# Designing a nanobody against cytochrome c oxidase assembly factor 6

The target is the cytochrome c oxidase assembly factor 6 homolog from Coemansia.

Target sequence: MSEKTPIPSREERQQCHLARDAYLACLDKSGIDDPSKAGAACDGLRQKVFGTCPESWATYFLQLRAMQKKKERDMEQTAKRLGH

Starting nanobody, numbered sequentially along the chain: QVQLVESGGGLVQAGDSLRLSCAASGRTSSTYIDGWFRQALGKEREFVAVIIWSFGLIYYTDSVKGRFTISRDNAKNTVYLQMNSLKPEDTAVYYCARKVNPDIATIFEAEDYDYWGQGTQVTVSS

Predicted starting complex, target first:
Amino acid sequence: MSEKTPIPSREERQQCHLARDAYLACLDKSGIDDPSKAGAACDGLRQKVFGTCPESWATYFLQLRAMQKKKERDMEQTAKRLGH
Amino acid sequence: QVQLVESGGGLVQAGDSLRLSCAASGRTSSTYIDGWFRQALGKEREFVAVIIWSFGLIYYTDSVKGRFTISRDNAKNTVYLQMNSLKPEDTAVYYCARKVNPDIATIFEAEDYDYWGQGTQVTVSS
């Protein structure tokens, strides 16, 4: 298969973008770095993402967030080692 | 801080194949997004293909699906566009582009890309 998902329309991408932002903000406010350990927190917003966005995009958002959270932790550890 | 250089364009006949290369230099990041756009004479620059290589995501515009393949060689920091079964309608200047912001919702619009190559002409005669 040369394509994993259909290309969403501009409006579909905008709605997906809004759902993504709401869900990720909920995870951030709840202090959840690993969504697989979230339990029931933010479940309604998660379901909105998977109902509004292509599944591959929802997966991408979560993987990207995990990478960014790891990068932030690594930078904090480096600053501590340098005496900041 | 990123430079992109395309190569591999040329004049070919309908049904021929070409492989475009985009060599990148400068900063790299696992979250950069690489794409190909093209601009035919008198038309706006249009999306052709995009690869988000760290995440295994690839998209093509409808008119090239099954004929074009985007790929990446990480060791060479080079993105390729294999163009098979070329048609006169594929005649255009082809540009590679790199997007720094990893927002997948904006990967289909040229205005959201940060770095551009100089372009390479592909001409397909009937």

All structures and outcomes here are computed predictions, with no experimental test behind them.

## Round 1

Q: In the binder, CDR1 residue T31 rests against target L64, and CDR3 residue A105 makes a backbone hydrogen bond to target R13. Is the T31→I, A105→I variant predicted to strengthen or weaken binding?

A: Predicted to strengthen it, and the variant becomes the parent sequence. I31 contacts target M67, while binder F55 leaves target L64. I105 trades the hydrogen bond for packing against target R13, C16, H17, R20, W57 and F61. It probably fills a hollow that alanine leaves empty, though either change could contribute.

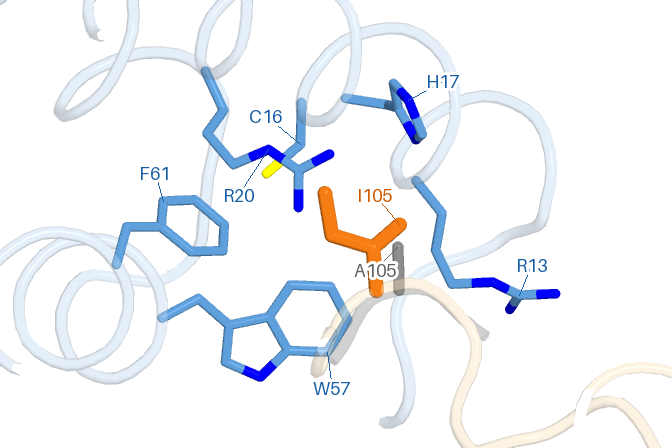
A105→I beside target R13, C16, H17, R20, W57 and F61, with the old side chain gray, the new one orange and target residues blue. Dashes in these pictures mark polar contacts in a single prediction; a bond that most other predictions lack is treated as absent in the text.

## Round 2

Q: Binder I31 touches target M67, and I105 occupies the hollow lined by target R13, H17 and W57. Weaker or stronger: the binder with I31→D and I105→F?

A: Weaker, by prediction, so the parent sequence stays. D31 only grazes target M67 and K71, while F105 loses target R13 but keeps its other neighbors. Aspartate may suit the nonpolar methionine poorly, and the ring may fit less snugly than isoleucine.

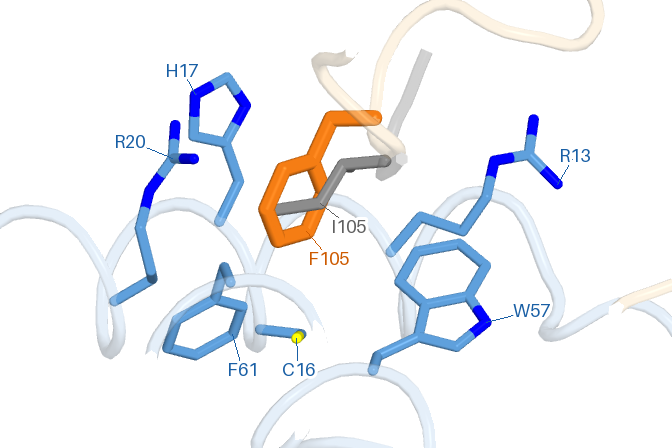
I105→F among target R13, C16, H17, R20, W57 and F61.

## Round 3

Q: Binder Y59 lies against target T5 and W57, hydrogen bonding to the latter, and D103 forms a salt bridge with target R20. With Y59→N and D103→N, would the complex be more or less stable?

A: Far less stable in the prediction, and both changes are dropped. The binder cannot be placed reliably, so its contacts are unknown. Removing an aromatic ring and a paired charge together is a plausible cause.

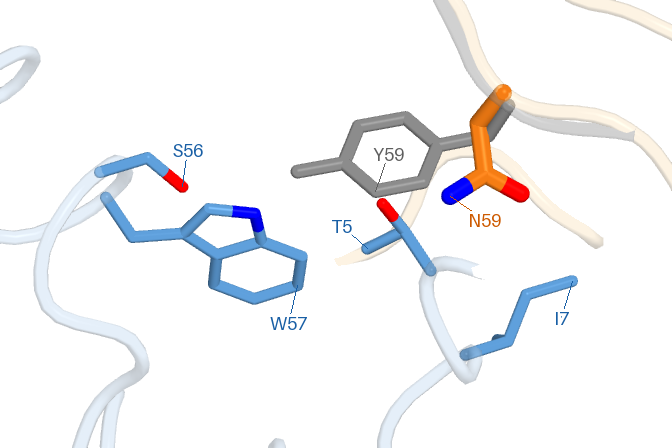
Y59→N laid onto the parent's pose, near target T5, I7, S56 and W57.

## Round 4

Q: Binder S29 has no lasting contact with the target, and L57 only brushes target S56 and Y60. In which direction do S29→P and L57→I push binding?

A: Upward, as modelled, and both enter the parent sequence. I57 settles against target Y60, and binder F108 picks up target P8. P29 still has no lasting contact. Closer CDR2 packing may explain the gain, although proline could also stiffen CDR1.

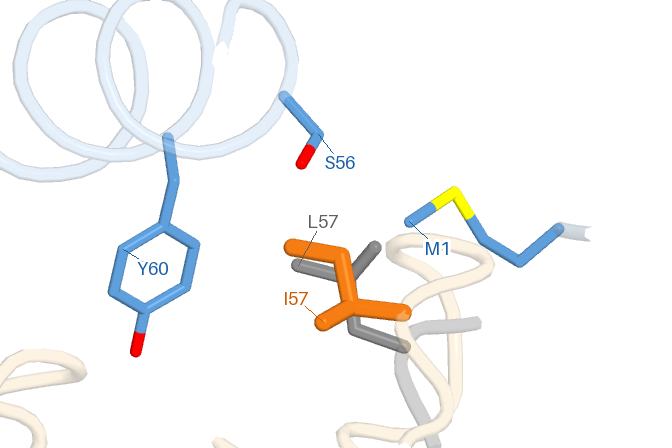
L57→I beside target M1, S56 and Y60.

## Round 5

Q: Binder D103 pairs with target R20, and I105 touches target R13, H17, W57 and F61. Quick check on D103→Q with I105→V: gain, loss, or wash?

A: A large predicted loss, so neither is kept. No trustworthy binding arrangement emerges. Glutamine lacks the charge for a salt bridge and valine fills less space, so either could be responsible.

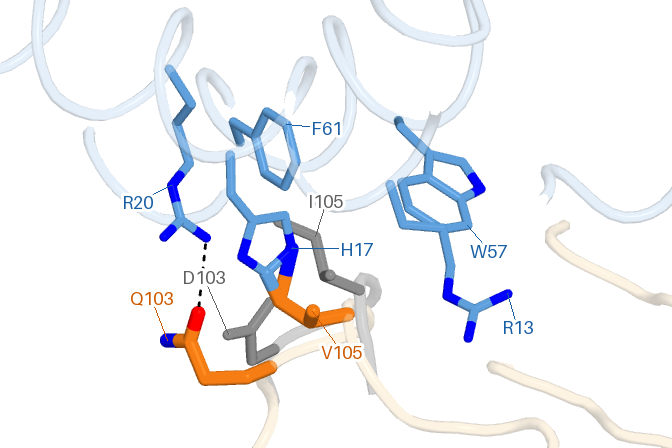
I105→V and D103→Q with target R13, H17, R20, W57 and F61.

## Round 6

Q: Binder I52 and I57 both lean on target Y60, while D112 has no consistent target partner. Is the I52→L, I57→F, D112→E variant predicted to strengthen or weaken binding?

A: Predicted to strengthen it, and all three join the parent sequence. L52 stays on target Y60, and F57 spreads across target S56, W57 and Y60. E112 remains unpartnered, and binder F108 gives up target P8. The ring's broader coverage of an aromatic surface is a likely benefit, though it is not tested alone.

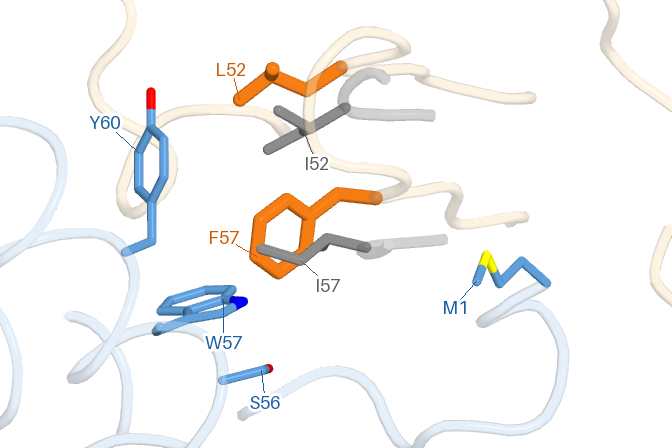
I57→F and I52→L near target M1, S56, W57 and Y60.

## Round 7

Q: Binder F55 touches target Y60 and Q63, F57 covers target S56, W57 and Y60, and D103 pairs with target R20. Weaker or stronger: the binder with F55→Y, F57→L and D103→M?

A: Predicted to be much weaker, leaving the parent sequence in place. The modelled complex is too uncertain to read contacts from. Methionine cannot balance arginine's charge, which may matter, but the CDR2 changes could also hurt.

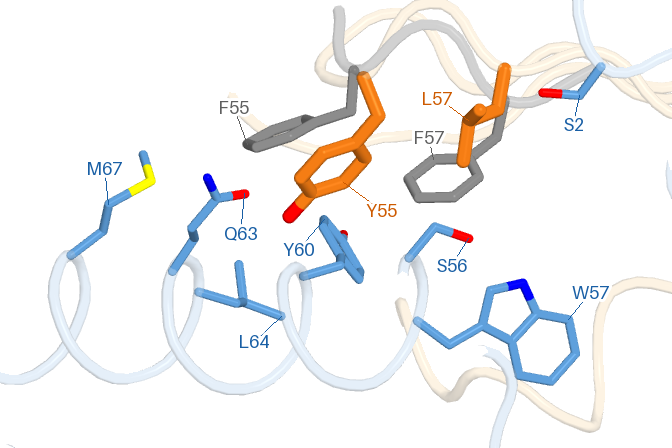
F55→Y and F57→L laid onto the parent's pose, near target S56, W57, Y60 and Q63.

## Round 8

Q: Binder I104 sits against target W57 and Y60, and F108 against target I7, R13 and W57. If I104→L and F108→Y went into the binder, would the complex be more or less stable?

A: Much less stable, as computed, and the pair is discarded. L104 keeps the same partners, but binder Y108 and F57 both lose target W57. The fit around this tryptophan may be too tight for an added hydroxyl or a moved branch.

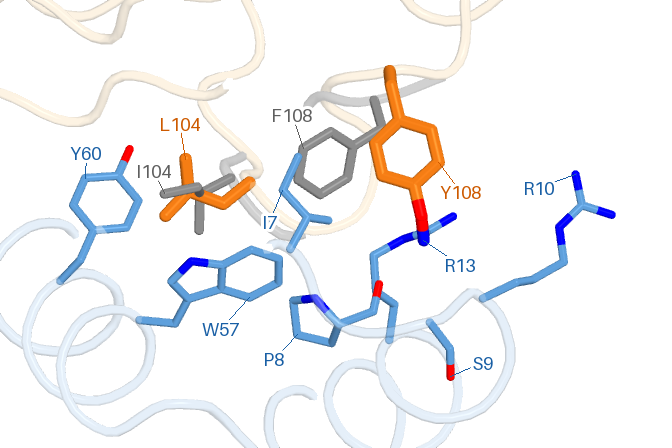
F108→Y and I104→L with target I7, R13, W57 and Y60.

## Round 9

Q: Binder L52 rests on target Y60, while I58 skims target S2 and E3. In which direction do L52→N and I58→V push binding?

A: Downward in the prediction, so the parent sequence holds. N52 hydrogen bonds to target Y60, and V58 makes no persistent contact. The new bond probably fails to repay the lost packing and the cost of stripping water from an amide.

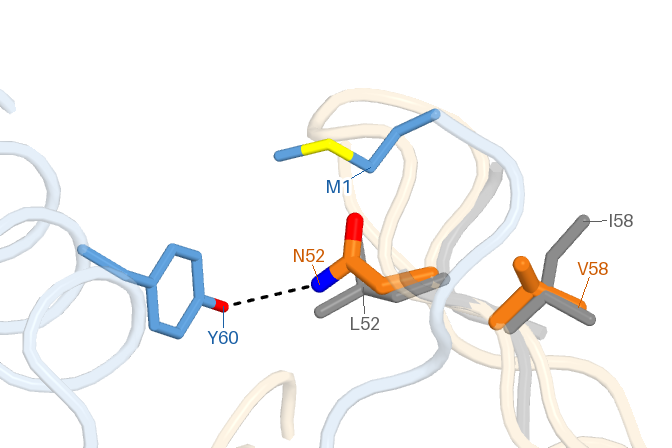
L52→N and I58→V with target M1 and Y60.

## Round 10

Q: Binder I31 contacts target M67, and G56 just reaches target M1. Quick check on I31→D with G56→N: gain, loss, or wash?

A: A predicted loss, and neither carries forward. D31 hardly reaches target M67, N56 finds no regular partner, and binder F57 loses target W57. Together with round 2, this suggests that position 31 prefers a nonpolar residue, though aspartate has a companion change each time.

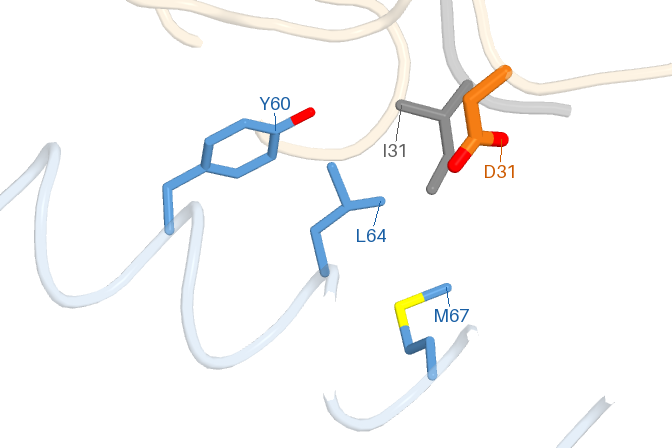
I31→D near target Y60, L64 and M67.

## Round 11

Q: Binder P102 touches target L64 and makes a backbone hydrogen bond to target Y60, while I104 contacts target W57 and Y60. Is the P102→V, I104→M variant predicted to strengthen or weaken binding?

A: Predicted to weaken it greatly, so it is set aside. V102 keeps the hydrogen bond, and M104 adds backbone bonds to target R13 and H17. However, the binder shifts: D103 loses its salt bridge, and I105 stops packing against target R13 and C16 while reaching R10 and Q14. The more flexible replacements may let CDR3 slip.

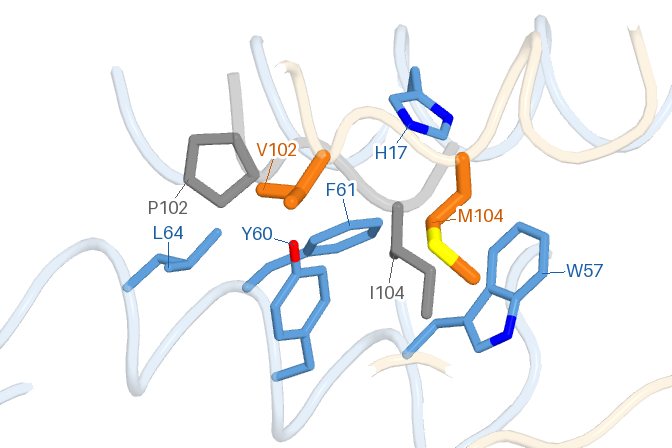
I104→M and P102→V among target H17, W57, Y60, F61 and L64.

## Round 12

Q: Binder Y59 contacts target T5, I7 and W57, D103 pairs with target R20, and F108 touches target I7, R13 and W57. Weaker or stronger: the binder with Y59→H, D103→N and F108→Y?

A: Far weaker, as modelled, and the parent sequence is unchanged. H59 touches target E3 and I7 and hydrogen bonds to the T5 backbone, but leaves W57. N103 offers target R20 only a hydrogen bond. Y108 keeps its partners, while binder F57 loses target Y60 and F55 gains target M67. The missing charge pair and tryptophan contact are plausible causes.

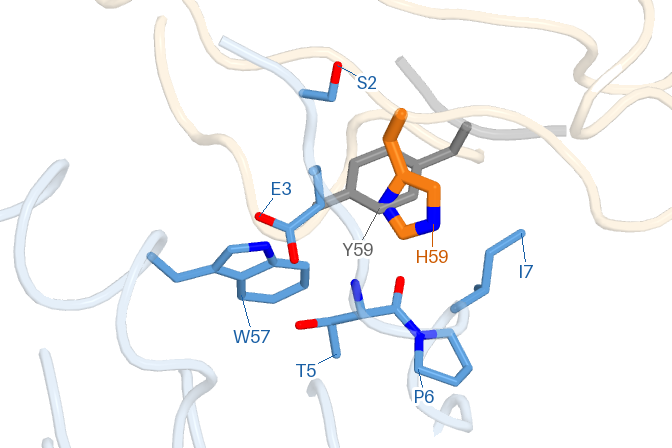
Y59→H beside target E3, T5, I7 and W57.

## Round 13

Q: Binder I104 lies on target W57 and Y60, and I105 fills the neighboring hollow. With I104→M and I105→L, would the complex be more or less stable?

A: Less stable by prediction, so both isoleucines remain. M104 keeps its partners, but L105 touches only target R13, Q14 and H17. Binder P102 also loses target L64, and F108 loses target W57. New hydrogen bonds to target R13 and H17 apparently do not make up for the lost packing.

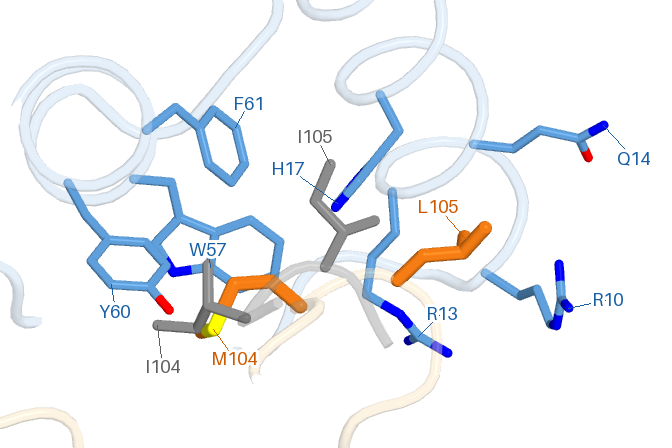
I105→L and I104→M with target R13, Q14, H17, W57 and Y60.

## Round 14

Q: Binder P29 has no regular target contact, and I104 touches target W57 and Y60. In which direction do P29→S and I104→P push binding?

A: Sharply downward, as computed, and both are rejected. S29 stays unengaged, and P104 adds target F61. Binder I105 gains a backbone hydrogen bond to target R13 but loses target R20. These contacts do not explain so large a drop; altered loop geometry might.

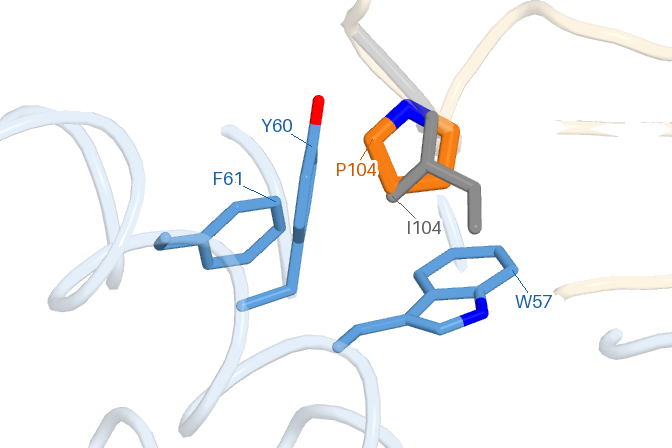
I104→P against target W57, Y60 and F61.

## Round 15

Q: Binder F55 rests on target Y60 and Q63, and D103 pairs with target R20. Quick check on F55→I with D103→Y: gain, loss, or wash?

A: A heavy predicted loss, so the parent sequence stands. There is no dependable pose to inspect. Every variant replacing D103 has fared much worse, which points to its charge, although none changes that residue alone.

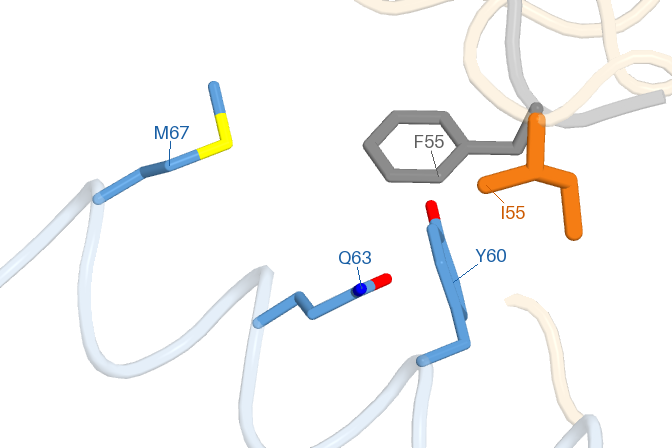
F55→I laid onto the parent's pose, near target Y60, Q63 and M67.

## Round 16

Q: Binder L52 touches target Y60, and I105 contacts target R13, C16, H17, R20, W57 and F61. Is the L52→G, I105→L variant predicted to strengthen or weaken binding?

A: Predicted to weaken it greatly, and it is not adopted. G52 loses its target contact, L105 loses target R13, and binder F57 parts from target S56 and W57. Removing the side chain at 52 may leave F57 unsupported, though L105 could share the blame.

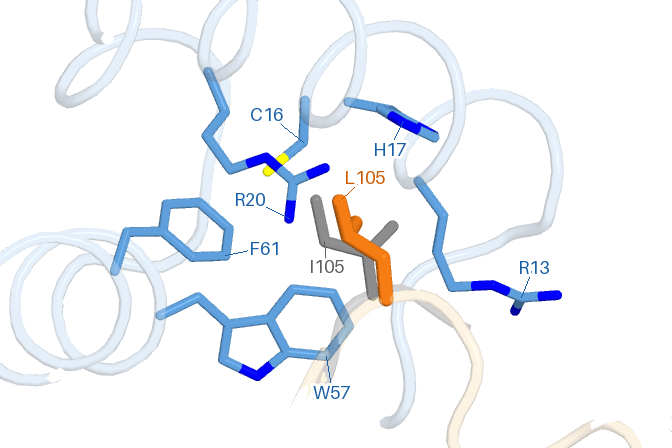
I105→L among target R13, C16, H17, R20, W57 and F61.

## The resulting design

The best design comes from round 6 and is predicted to bind far better than the start. It carries S29→P, T31→I, I52→L, L57→F, A105→I and D112→E.

Final sequence: QVQLVESGGGLVQAGDSLRLSCAASGRTPSIYIDGWFRQALGKEREFVAVILWSFGFIYYTDSVKGRFTISRDNAKNTVYLQMNSLKPEDTAVYYCARKVNPDIITIFEAEEYDYWGQGTQVTVSS

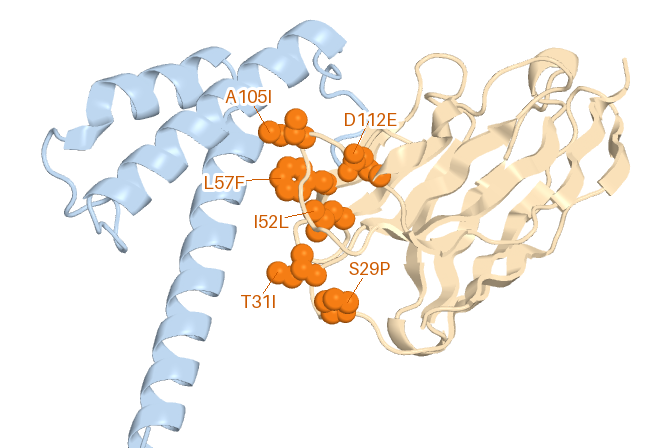
The final complex, with the target pale blue, the binder pale orange and side chains that differ from the start as orange spheres.

The predictions favor close nonpolar packing around target W57, Y60 and F61. In the binder's CDR2, that means leucine at 52, phenylalanine at 55 and 57, and a tyrosine at 59 that hydrogen bonds to target W57. In CDR3, they favor proline at 102, isoleucine at 104 and 105, and phenylalanine at 108. Binder D103 and the unvaried E109 supply negative charges opposite target R20 and R13, respectively, while I31 gives target M67 a nonpolar partner.

Because changes always come in groups, each preference is an inference. The predictions argue most consistently against removing the charge at binder position 103 or replacing the isoleucines at 104 and 105, even with leucine. They also disfavor aspartate at 31, a polar or missing side chain at 52, and giving up packing or a salt bridge in exchange for hydrogen bonds.